Target, a putative serine/threonine protein kinase: MTRCGTPAWTAPEIIRGEKYSEKADLYSFGVVMWEMLTRKQPYAGRNFMGVSLDVLEGKRPQIPQDCPAEYKKIMKKCWHNKPEKRPKMEDVVTFLDSLIGEDNDRDQP
Binder, a two-helix minibinder of 77 residues, as it starts: MSERARRRLYRLLLRARRSDYRRAIRERKRLEREAGRLSRRALFRLILRFLKRLAKSRARKFEEILAEVEEEDDDDQ

Predicted starting complex, target first:
């Protein structure tokens, strides 16, 4: 175990040794979204086994109460336990683009 | 696409994941310095823009690897 949080980015289907798809990357992206927002390590204080068990049980990093609602919504969809419930990465791009575009259109500073 | 090609596709996509996402976490610190004297909303906006770029990069990488795998799969037929 070196200095990476790789176990926290591993989708539950991979931990279970099941067939997986590109949706496993969406799971990792969701956890990265949380890290970018909080600047914290996911599952802090847990070893590799503990993180794996938490992930399999559906436990996810604690979302701060001041997290913007739309950010929270897509983050939770990305790290959904079931891969088929996760969005496509292109849908995530479209969602993020719309949030950025609305701010740009309204900002005339 | 064959099952072998599909497994190769996902293996390649997930192997590249660590490098891209570790770079993203390091970038968070840079975005804080960039936002510096600005507001928390300015930092959030920078985070959204970075995440959009990252998501686009991952979607493109998936398509690139898919094309390579499908091309090799067709050649093997």
């Amino acid at each position: 175990m070196t200095r990476c949080g790789t176990p926290a980015w591993t989708a539950p289907e991979i931990i279970r040794g099941e067939k997986y798809s590109e949706k496993a990357d969406l799971y990792s992206f969701g956890v990265v979204m949380w890290e970018m927002l909080t600047r914290k390590q996911p599952y802090a204080g847990r070893n590799f086994m503990g993180v794996s068990l938490d992930v399999l049980e559906g436990k996810r990093p604690q979302i701060p109460q001041d997290c913007p609602a739309e950010y929270k919504k897509i983050m939770k969809k990305c790290w959904h336990n079931k891969p088929e419930k996760r969005p496509k990465m292109e849908d995530v791009v479209t969602f993020l683009d719309s949030l950025i575009g609305e701010d740009n259109d309204r900002d005339q500073p | 696409m064959s099952e072998r090609a599909r497994r190769r596709l996902y293996r390649l996509l997930l192997r590249a994941r660590r490098s891209d996402y570790r770079r993203a976490i390091r970038e968070r610190k840079r975005l804080e310095r960039e936002a510096g004297r600005l507001s928390r909303r300015a930092l959030f906006r920078l985070i959204l823009r970075f995440l959009k770029r990252l998501a686009k990069s991952r979607a493109r990488k998936f398509e690139e690897i898919l094309a390579e795998v499908e091309e090799e799969d067709d050649d093997d037929q």

The binder lays both helices across the target. Helix 1 runs past target residues W9, Y20, E22, D25 and S28, and reaches M36 and R39. Helix 2 covers a greasy stretch that includes F29, M33, Y71, M89, L99 and I100, with acidic D97, D103 and D107 close by. The site therefore mixes oily surface with charge, and each binder position meets its own share of the two. All structures and binding changes here are computed, not measured in a lab.

Each round starts from the working design, the best one so far.

Round 1: K52→E

I only have budget for variants predicted to improve binding. Does K52→E qualify?

Prediction: It doesn't; binding drops sharply. The working design stays as it is.

K52 sits on helix 2, where it forms a salt bridge with the target's D97 and rests against V93, L96 and I100. With glutamate there, the model no longer places the binder with confidence. A likely reason is charge: glutamate is negative, as D97 is, so attraction becomes repulsion.

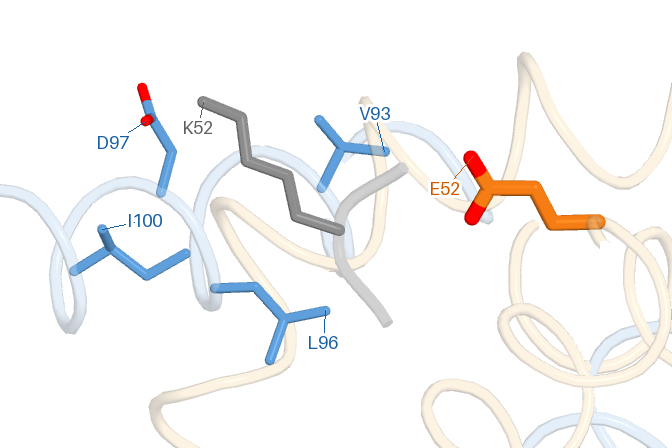
K52→E laid onto the earlier design's pose, with the old side chain in gray, the new one in orange and target residues V93, L96, D97 and I100 in blue. Here and below, any dashes link polar atoms that lie close in one sampled model; the discussion ignores those that don't recur across predictions.

Round 2: R17→Q

After R17→Q, how well does this binder bind?

Prediction: Probably better than before. The working design now carries Q17.

On helix 1, R17 hydrogen-bonds to S28 and to the backbone of W9, both on the target. Q17 keeps the bond to S28, gives up W9 and gains one to D25. Nearby, the binder's E3 loses its salt bridge with K19, while the binder's A24 settles against W9 and V32. The gain suggests that a neutral, polar side chain suits this spot at least as well as a charged one.

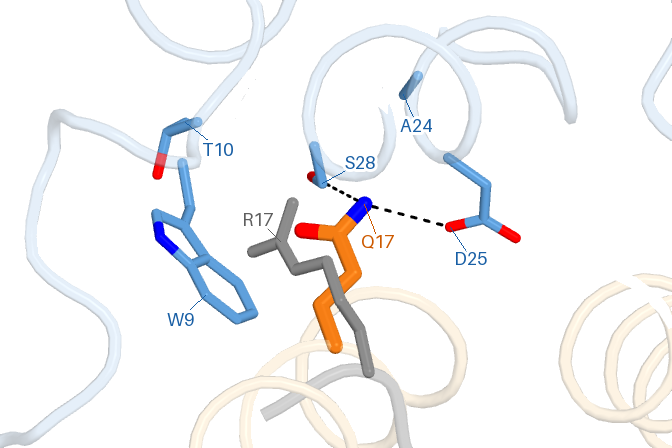
R17→Q beside target residues W9, T10, A24, D25 and S28.

Round 3: K52→P

Does K52→P weaken or strengthen binding to the target?

Prediction: It weakens it, by a large margin. K52 stays in the working design.

This is the same helix 2 lysine, still paired with D97 and lying against L96 and I100. With proline, the confident placement is lost again. Proline has no charge to offer D97 and also tends to disrupt a helix, so either effect could be at work.

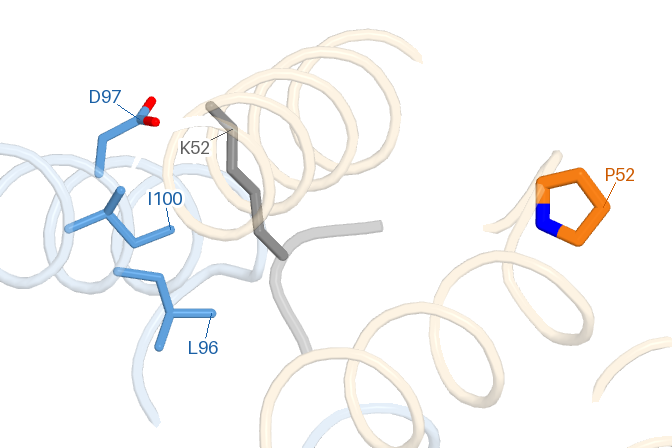
K52→P laid onto the earlier design's pose, with target residues L96, D97 and I100.

Round 4: F62→Y

What's the predicted binding outcome of F62→Y?

Prediction: No meaningful shift. The working design keeps F62.

F62, near the end of helix 2, lies against the target's E22, and Y62 does the same. The two side chains differ by one hydroxyl group, and the ring is probably what matters for this contact.

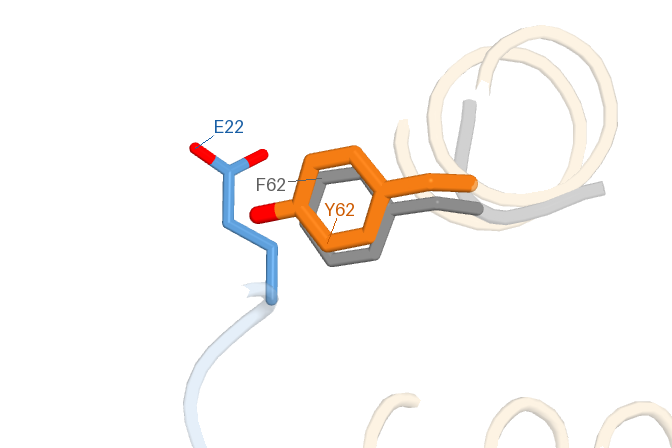
F62→Y beside target residue E22.

Round 5: E32→D/L43→F/L48→E

Would you expect E32→D/L43→F/L48→E to help this binder engage the target?

Prediction: No, it should hinder engagement badly. None of the three mutations is kept.

E32 touches the target's R39 from helix 1, and L43 makes only slight contact with the same residue. L48, on helix 2, is buried against Y71, L99 and I100. The combined variant has no reliable placement. L48→E is the natural suspect, since it puts a charge against oily residues, but the three mutations aren't separated here.

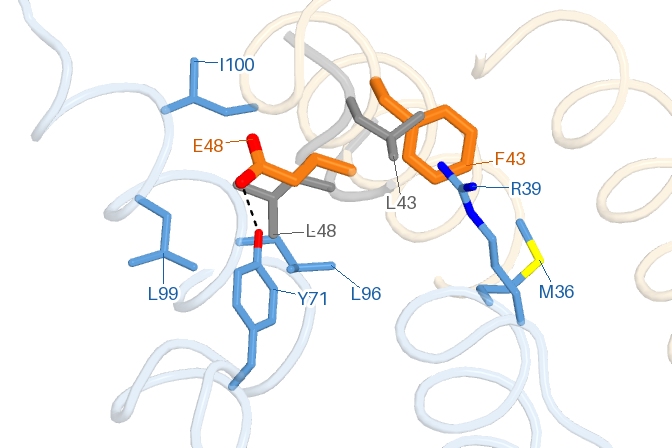
L48→E and L43→F, with target residues M36, R39, Y71, L96, L99 and I100.

Round 6: Y10→L/Y21→M/L48→D

I'm planning to introduce Y10→L/Y21→M/L48→D. What is predicted to happen to binding?

Prediction: Binding decreases, and by a lot. The working design is unchanged.

On helix 1, Y10 lies against the target's Y20 and Y21 against W9. L48 again faces Y71, L99 and I100. The model can't settle on a pose for the trio. An acid at position 48 is once more part of a failing set, which adds to the suspicion without proving it.

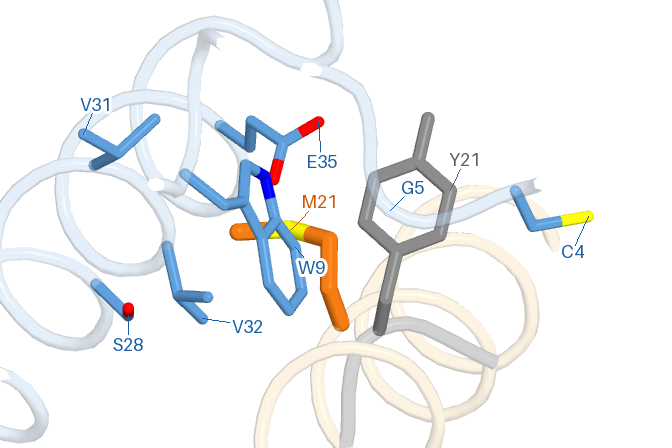
Y21→M laid onto the earlier design's pose, with target residues C4, G5, W9, S28, V31, V32 and E35.

Round 7: Y10→M

I can only pay for variants predicted to bind better. Does Y10→M qualify?

Prediction: It doesn't; binding is flat. Y10 stays.

M10 rests on the target's Y20, just as Y10 does. Around it, the binder's Y21 gains contact with S28 and V32, while R58 loses M89. Methionine is also large and mostly greasy, so it probably fills the same role.

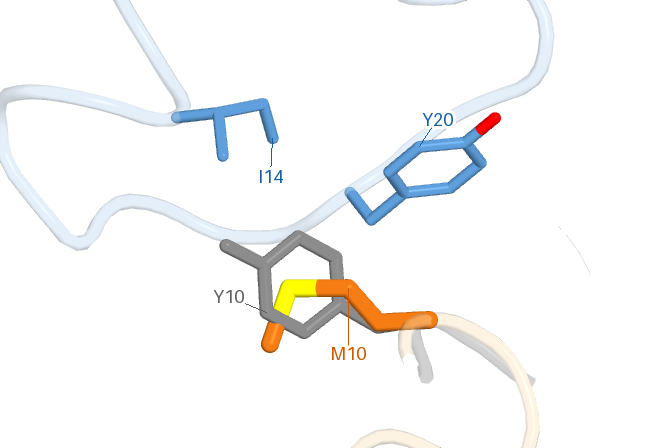
Y10→M beside target residues I14 and Y20.

Round 8: Y10→R/L48→W/R58→F

After Y10→R/L48→W/R58→F, how well does this binder bind?

Prediction: Probably much better than before. All three mutations join the working design.

R10 hydrogen-bonds to the backbone of the target's I14 and E18 and lies along G17, where Y10 only met Y20. W48 covers the same Y71, L99 and I100 as leucine did. On helix 2, R58 touches only M89, while F58 reaches D25, F29 and M89. Q17 also gains hydrogen bonds, to Y20 and to the backbone of the target's A24. An aromatic ring should suit F29 and M89 better than a charge does, but the gain belongs to the set.

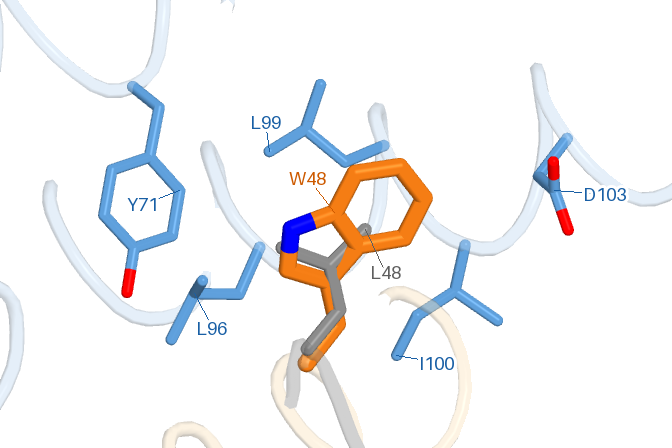
L48→W beside target residues Y71, L96, L99, I100 and D103.

Round 9: Y21→I/W48→L/F62→Y

Does Y21→I/W48→L/F62→Y weaken or strengthen binding to the target?

Prediction: It strengthens it. The working design takes all three, which returns position 48 to its original leucine.

Y21 touches W9, V31, V32 and E35 and hydrogen-bonds to E35, whereas I21 keeps only W9. L48 holds the same three partners as tryptophan, and Y62 keeps S21 and E22 but leaves Y20. Since more contacts are lost than gained, they don't explain the improvement.

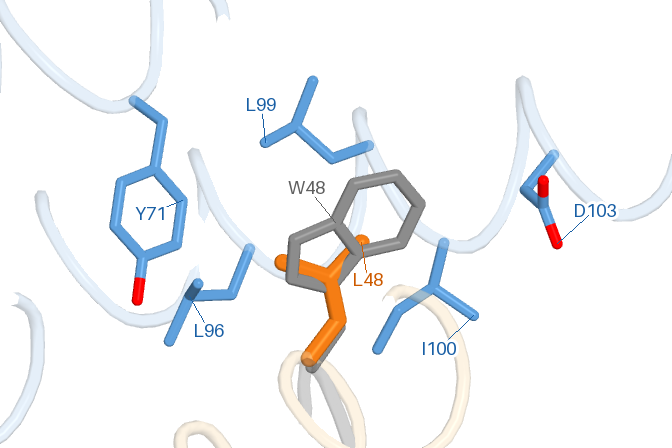
W48→L beside target residues Y71, L96, L99, I100 and D103.

Round 10: Q17→I/I47→M/L51→F

What's the predicted binding outcome of Q17→I/I47→M/L51→F?

Prediction: A large reduction. The working design stays put.

Q17 hydrogen-bonds to Y20, D25, S28 and the backbone of the target's A24. I17 can make none of these bonds through its side chain, and it ends up against M33, Y71 and L96 instead. M47 and F51, both on helix 2, now meet D25. The whole binder sits differently, so losing glutamine's polar bonds may matter, but the set doesn't isolate it.

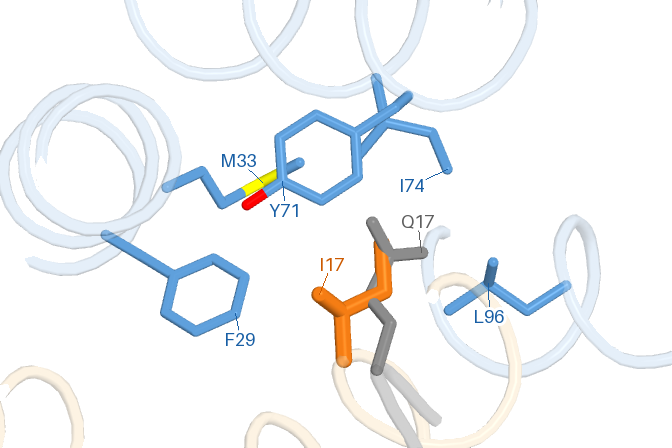
Q17→I, with the old binder laid onto the new pose and target residues F29, M33, Y71, I74 and L96.

Round 11: R10→M/E27→P/R41→D

Would you expect R10→M/E27→P/R41→D to help this binder engage the target?

Prediction: No, it should hinder engagement. The working design keeps R10, E27 and R41.

M10 swaps arginine's hydrogen bonds to the I14 and E18 backbone for contact with Y20. P27 nearly loses M36. D41 gives up salt bridges with the target's D103 and D107, as expected once the positive charge is gone. Which change costs most can't be read from this round.

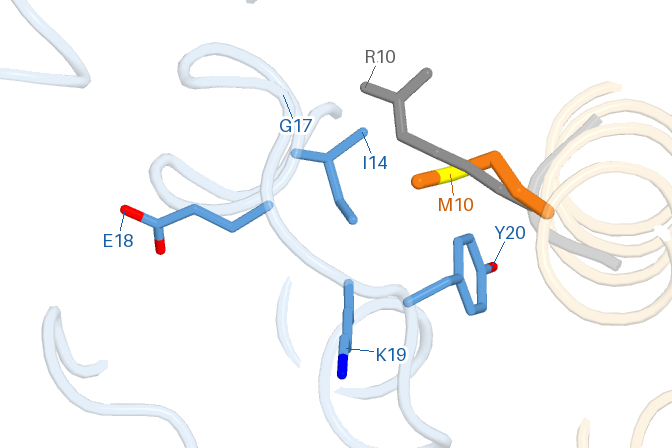
R10→M beside target residues I14, G17, E18, K19 and Y20.

Round 12: A59→V

I'm planning to introduce A59→V. What is predicted to happen to binding?

Prediction: Binding stays put. A59 remains.

A59, on helix 2, sits against the target's M89, and V59 does too. Both side chains are small and greasy, so the extra bulk seems neither to help nor to crowd.

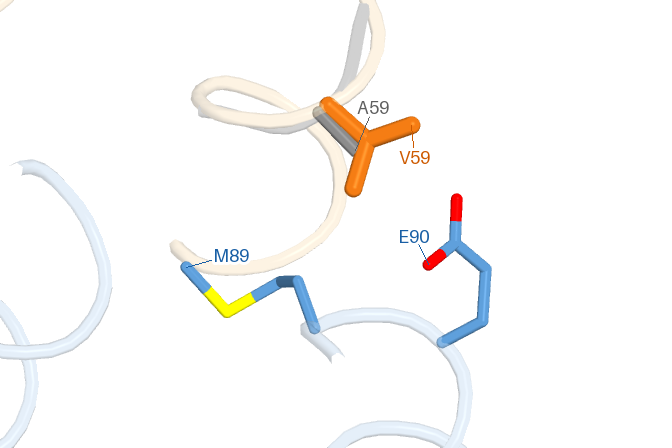
A59→V beside target residues M89 and E90.

Round 13: R10→Y/L14→Q/E32→M

My budget covers only predicted improvements. Does R10→Y/L14→Q/E32→M qualify?

Prediction: It doesn't; binding goes down. The working design is unchanged.

Y10 keeps a hydrogen bond to the E18 backbone and meets Y20, but loses the bond to I14. L14, on helix 1, normally rests on the target's I14 and Y20, and Q14 hardly reaches them. M32 all but loses R39. A polar side chain is probably a poor replacement for L14, though the loss is shared among three mutations.

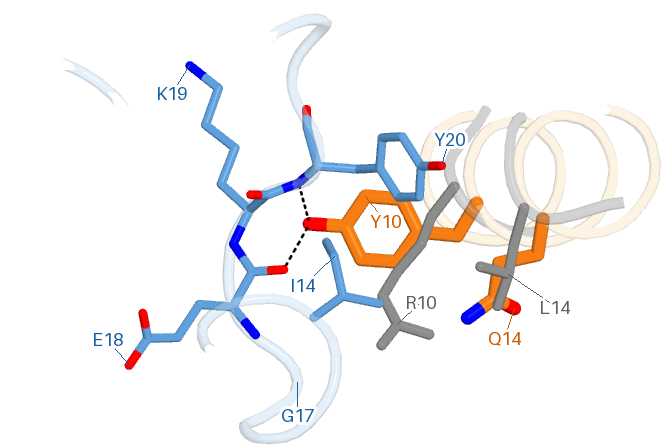
R10→Y and L14→Q beside target residues I14, G17, E18, K19 and Y20.

Round 14: R6→K/L14→Y/Y62→M

After R6→K/L14→Y/Y62→M, how well does this binder bind?

Prediction: Probably far less well than before. None of the mutations is carried forward.

R6 sits near the target's K19, a repulsive pairing that K6 escapes. Y14 leaves I14 and Y20 and only grazes C4. M62 keeps E22 but loses S21. Q17, itself unmutated, drops its bonds to Y20 and D25. Tyrosine may be too bulky for leucine's place at position 14, but that isn't isolated.

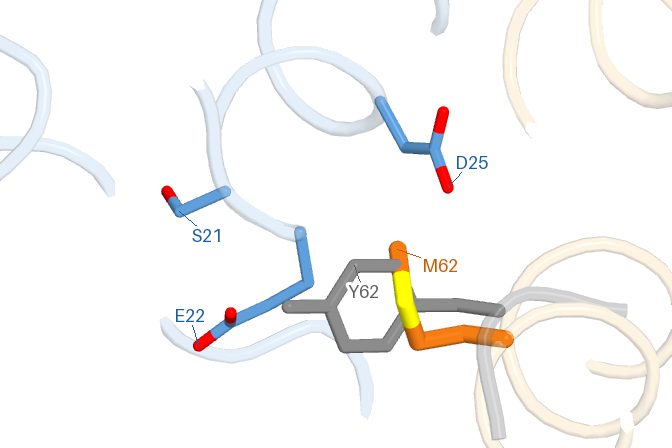
Y62→M beside target residues S21, E22 and D25.

Round 15: L31→E/R41→D/I47→V

Does L31→E/R41→D/I47→V weaken or strengthen binding to the target?

Prediction: Neither; it's steady. The working design stays as it is.

E31 loses the contact L31 has with R39, and D41 again loses D103 and D107. V47 keeps M36 but lets go of Y71. Even so, the prediction holds level, which suggests that the salt bridges from R41 contribute little here or are compensated elsewhere.

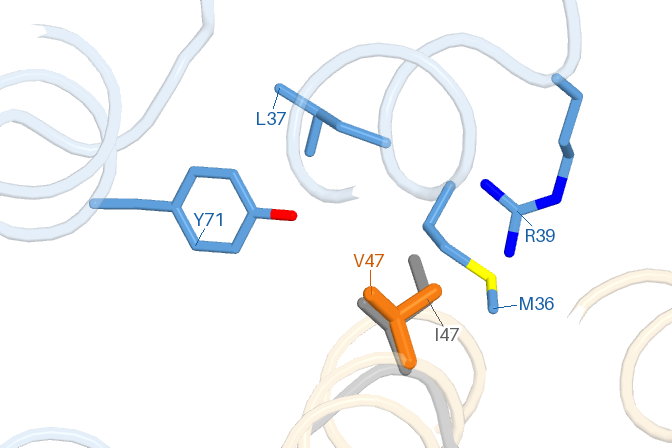
I47→V beside target residues M36, L37, R39 and Y71.

Round 16: F58→L

What's the predicted binding outcome of F58→L?

Prediction: No meaningful shift. F58 stays.

L58 still touches D25 and M89 but gives up F29. Both side chains are greasy, and that shared character may be enough at this point on helix 2.

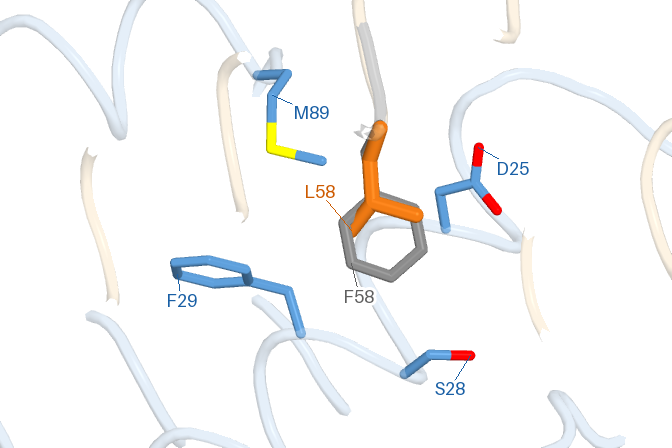
F58→L beside target residues D25, S28, F29 and M89.

Round 17: R18→M/R41→K/I47→G

Would you expect R18→M/R41→K/I47→G to help this binder engage the target?

Prediction: No, engagement seems unaffected. The working design keeps its own residues.

On helix 1, R18 touches C4 and M18 touches T6 instead. K41 retains its charge but not the links to D103 and D107, and it is left near the positive R106. G47 has almost no side chain to offer M36. These contacts are probably peripheral.

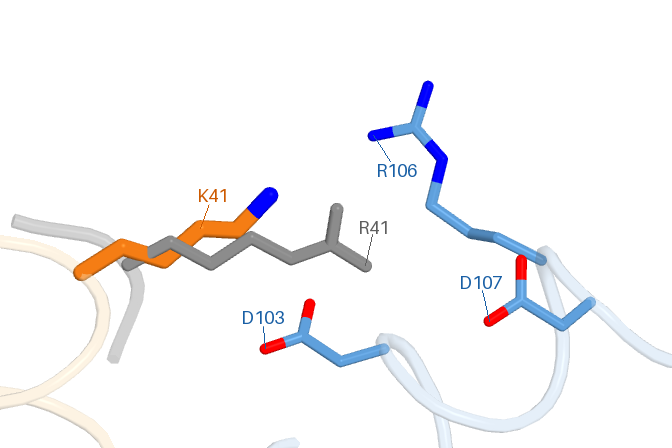
R41→K beside target residues D103, R106 and D107.

Round 18: R18→V/L51→I/Y62→D

I'm planning to introduce R18→V/L51→I/Y62→D. What is predicted to happen to binding?

Prediction: Binding decreases sharply. The working design stands.

L51 sits deep in the greasy patch, against F29, M33, M36, Y71 and L96. Y62 lies on S21 and E22, and R18 on C4. The variant has no dependable pose. Y62→D sets a negative charge beside the negative E22, a plausible cause, though the set doesn't single it out.

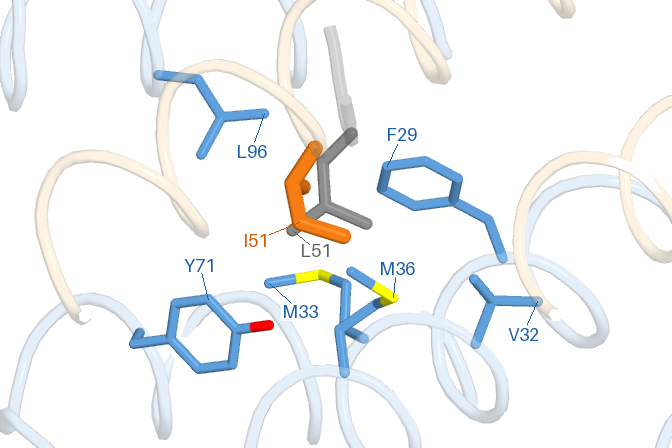
L51→I beside target residues F29, V32, M33, M36, Y71 and L96.

The best design

The best design is the one that emerges from Round 9. It differs from the start by Y10→R, R17→Q, Y21→I, R58→F and F62→Y, and it is predicted to bind far better.

Best design: MSERARRRLRRLLLRAQRSDIRRAIRERKRLEREAGRLSRRALFRLILRFLKRLAKSFARKYEEILAEVEEEDDDDQ

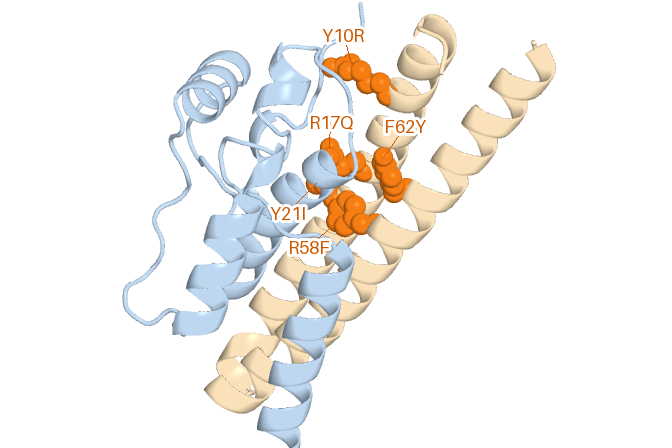
The whole complex, with the target in pale blue, the binder in pale orange and the side chains that differ from the start as orange spheres.

What this target wants from a binder

The predictions favor a positive charge at position 52, facing D97. This is the firmest lesson, because glutamate and proline each fail there alone. Position 17 favors glutamine over arginine, also tested alone. Isoleucine appears there only in a failing set.

Helix 2 needs greasy side chains against the oily patch. At 48, leucine and tryptophan both serve, while acids appear only in failing sets. Leucine is the safe choice at 51, and phenylalanine or leucine at 58. On helix 1, leucine at 14 looks worth keeping, since both sets that replace it lose.

Arginine at 10 arrives with the largest gain, and both sets that remove it afterward do worse, but other mutations share those results. At 62, phenylalanine and tyrosine are interchangeable when tested alone, whereas methionine and aspartate appear only in losing sets. Isoleucine at 21 comes with a gain that its contacts don't explain.

Some positions look forgiving. Valine replaces alanine at 59 at no predicted cost, and sets that alter 31, 41 or 47 can hold level.

The things to avoid are an acid facing D97, probably an acid against Y71, L99 and I100 or beside E22, and proline within a helix.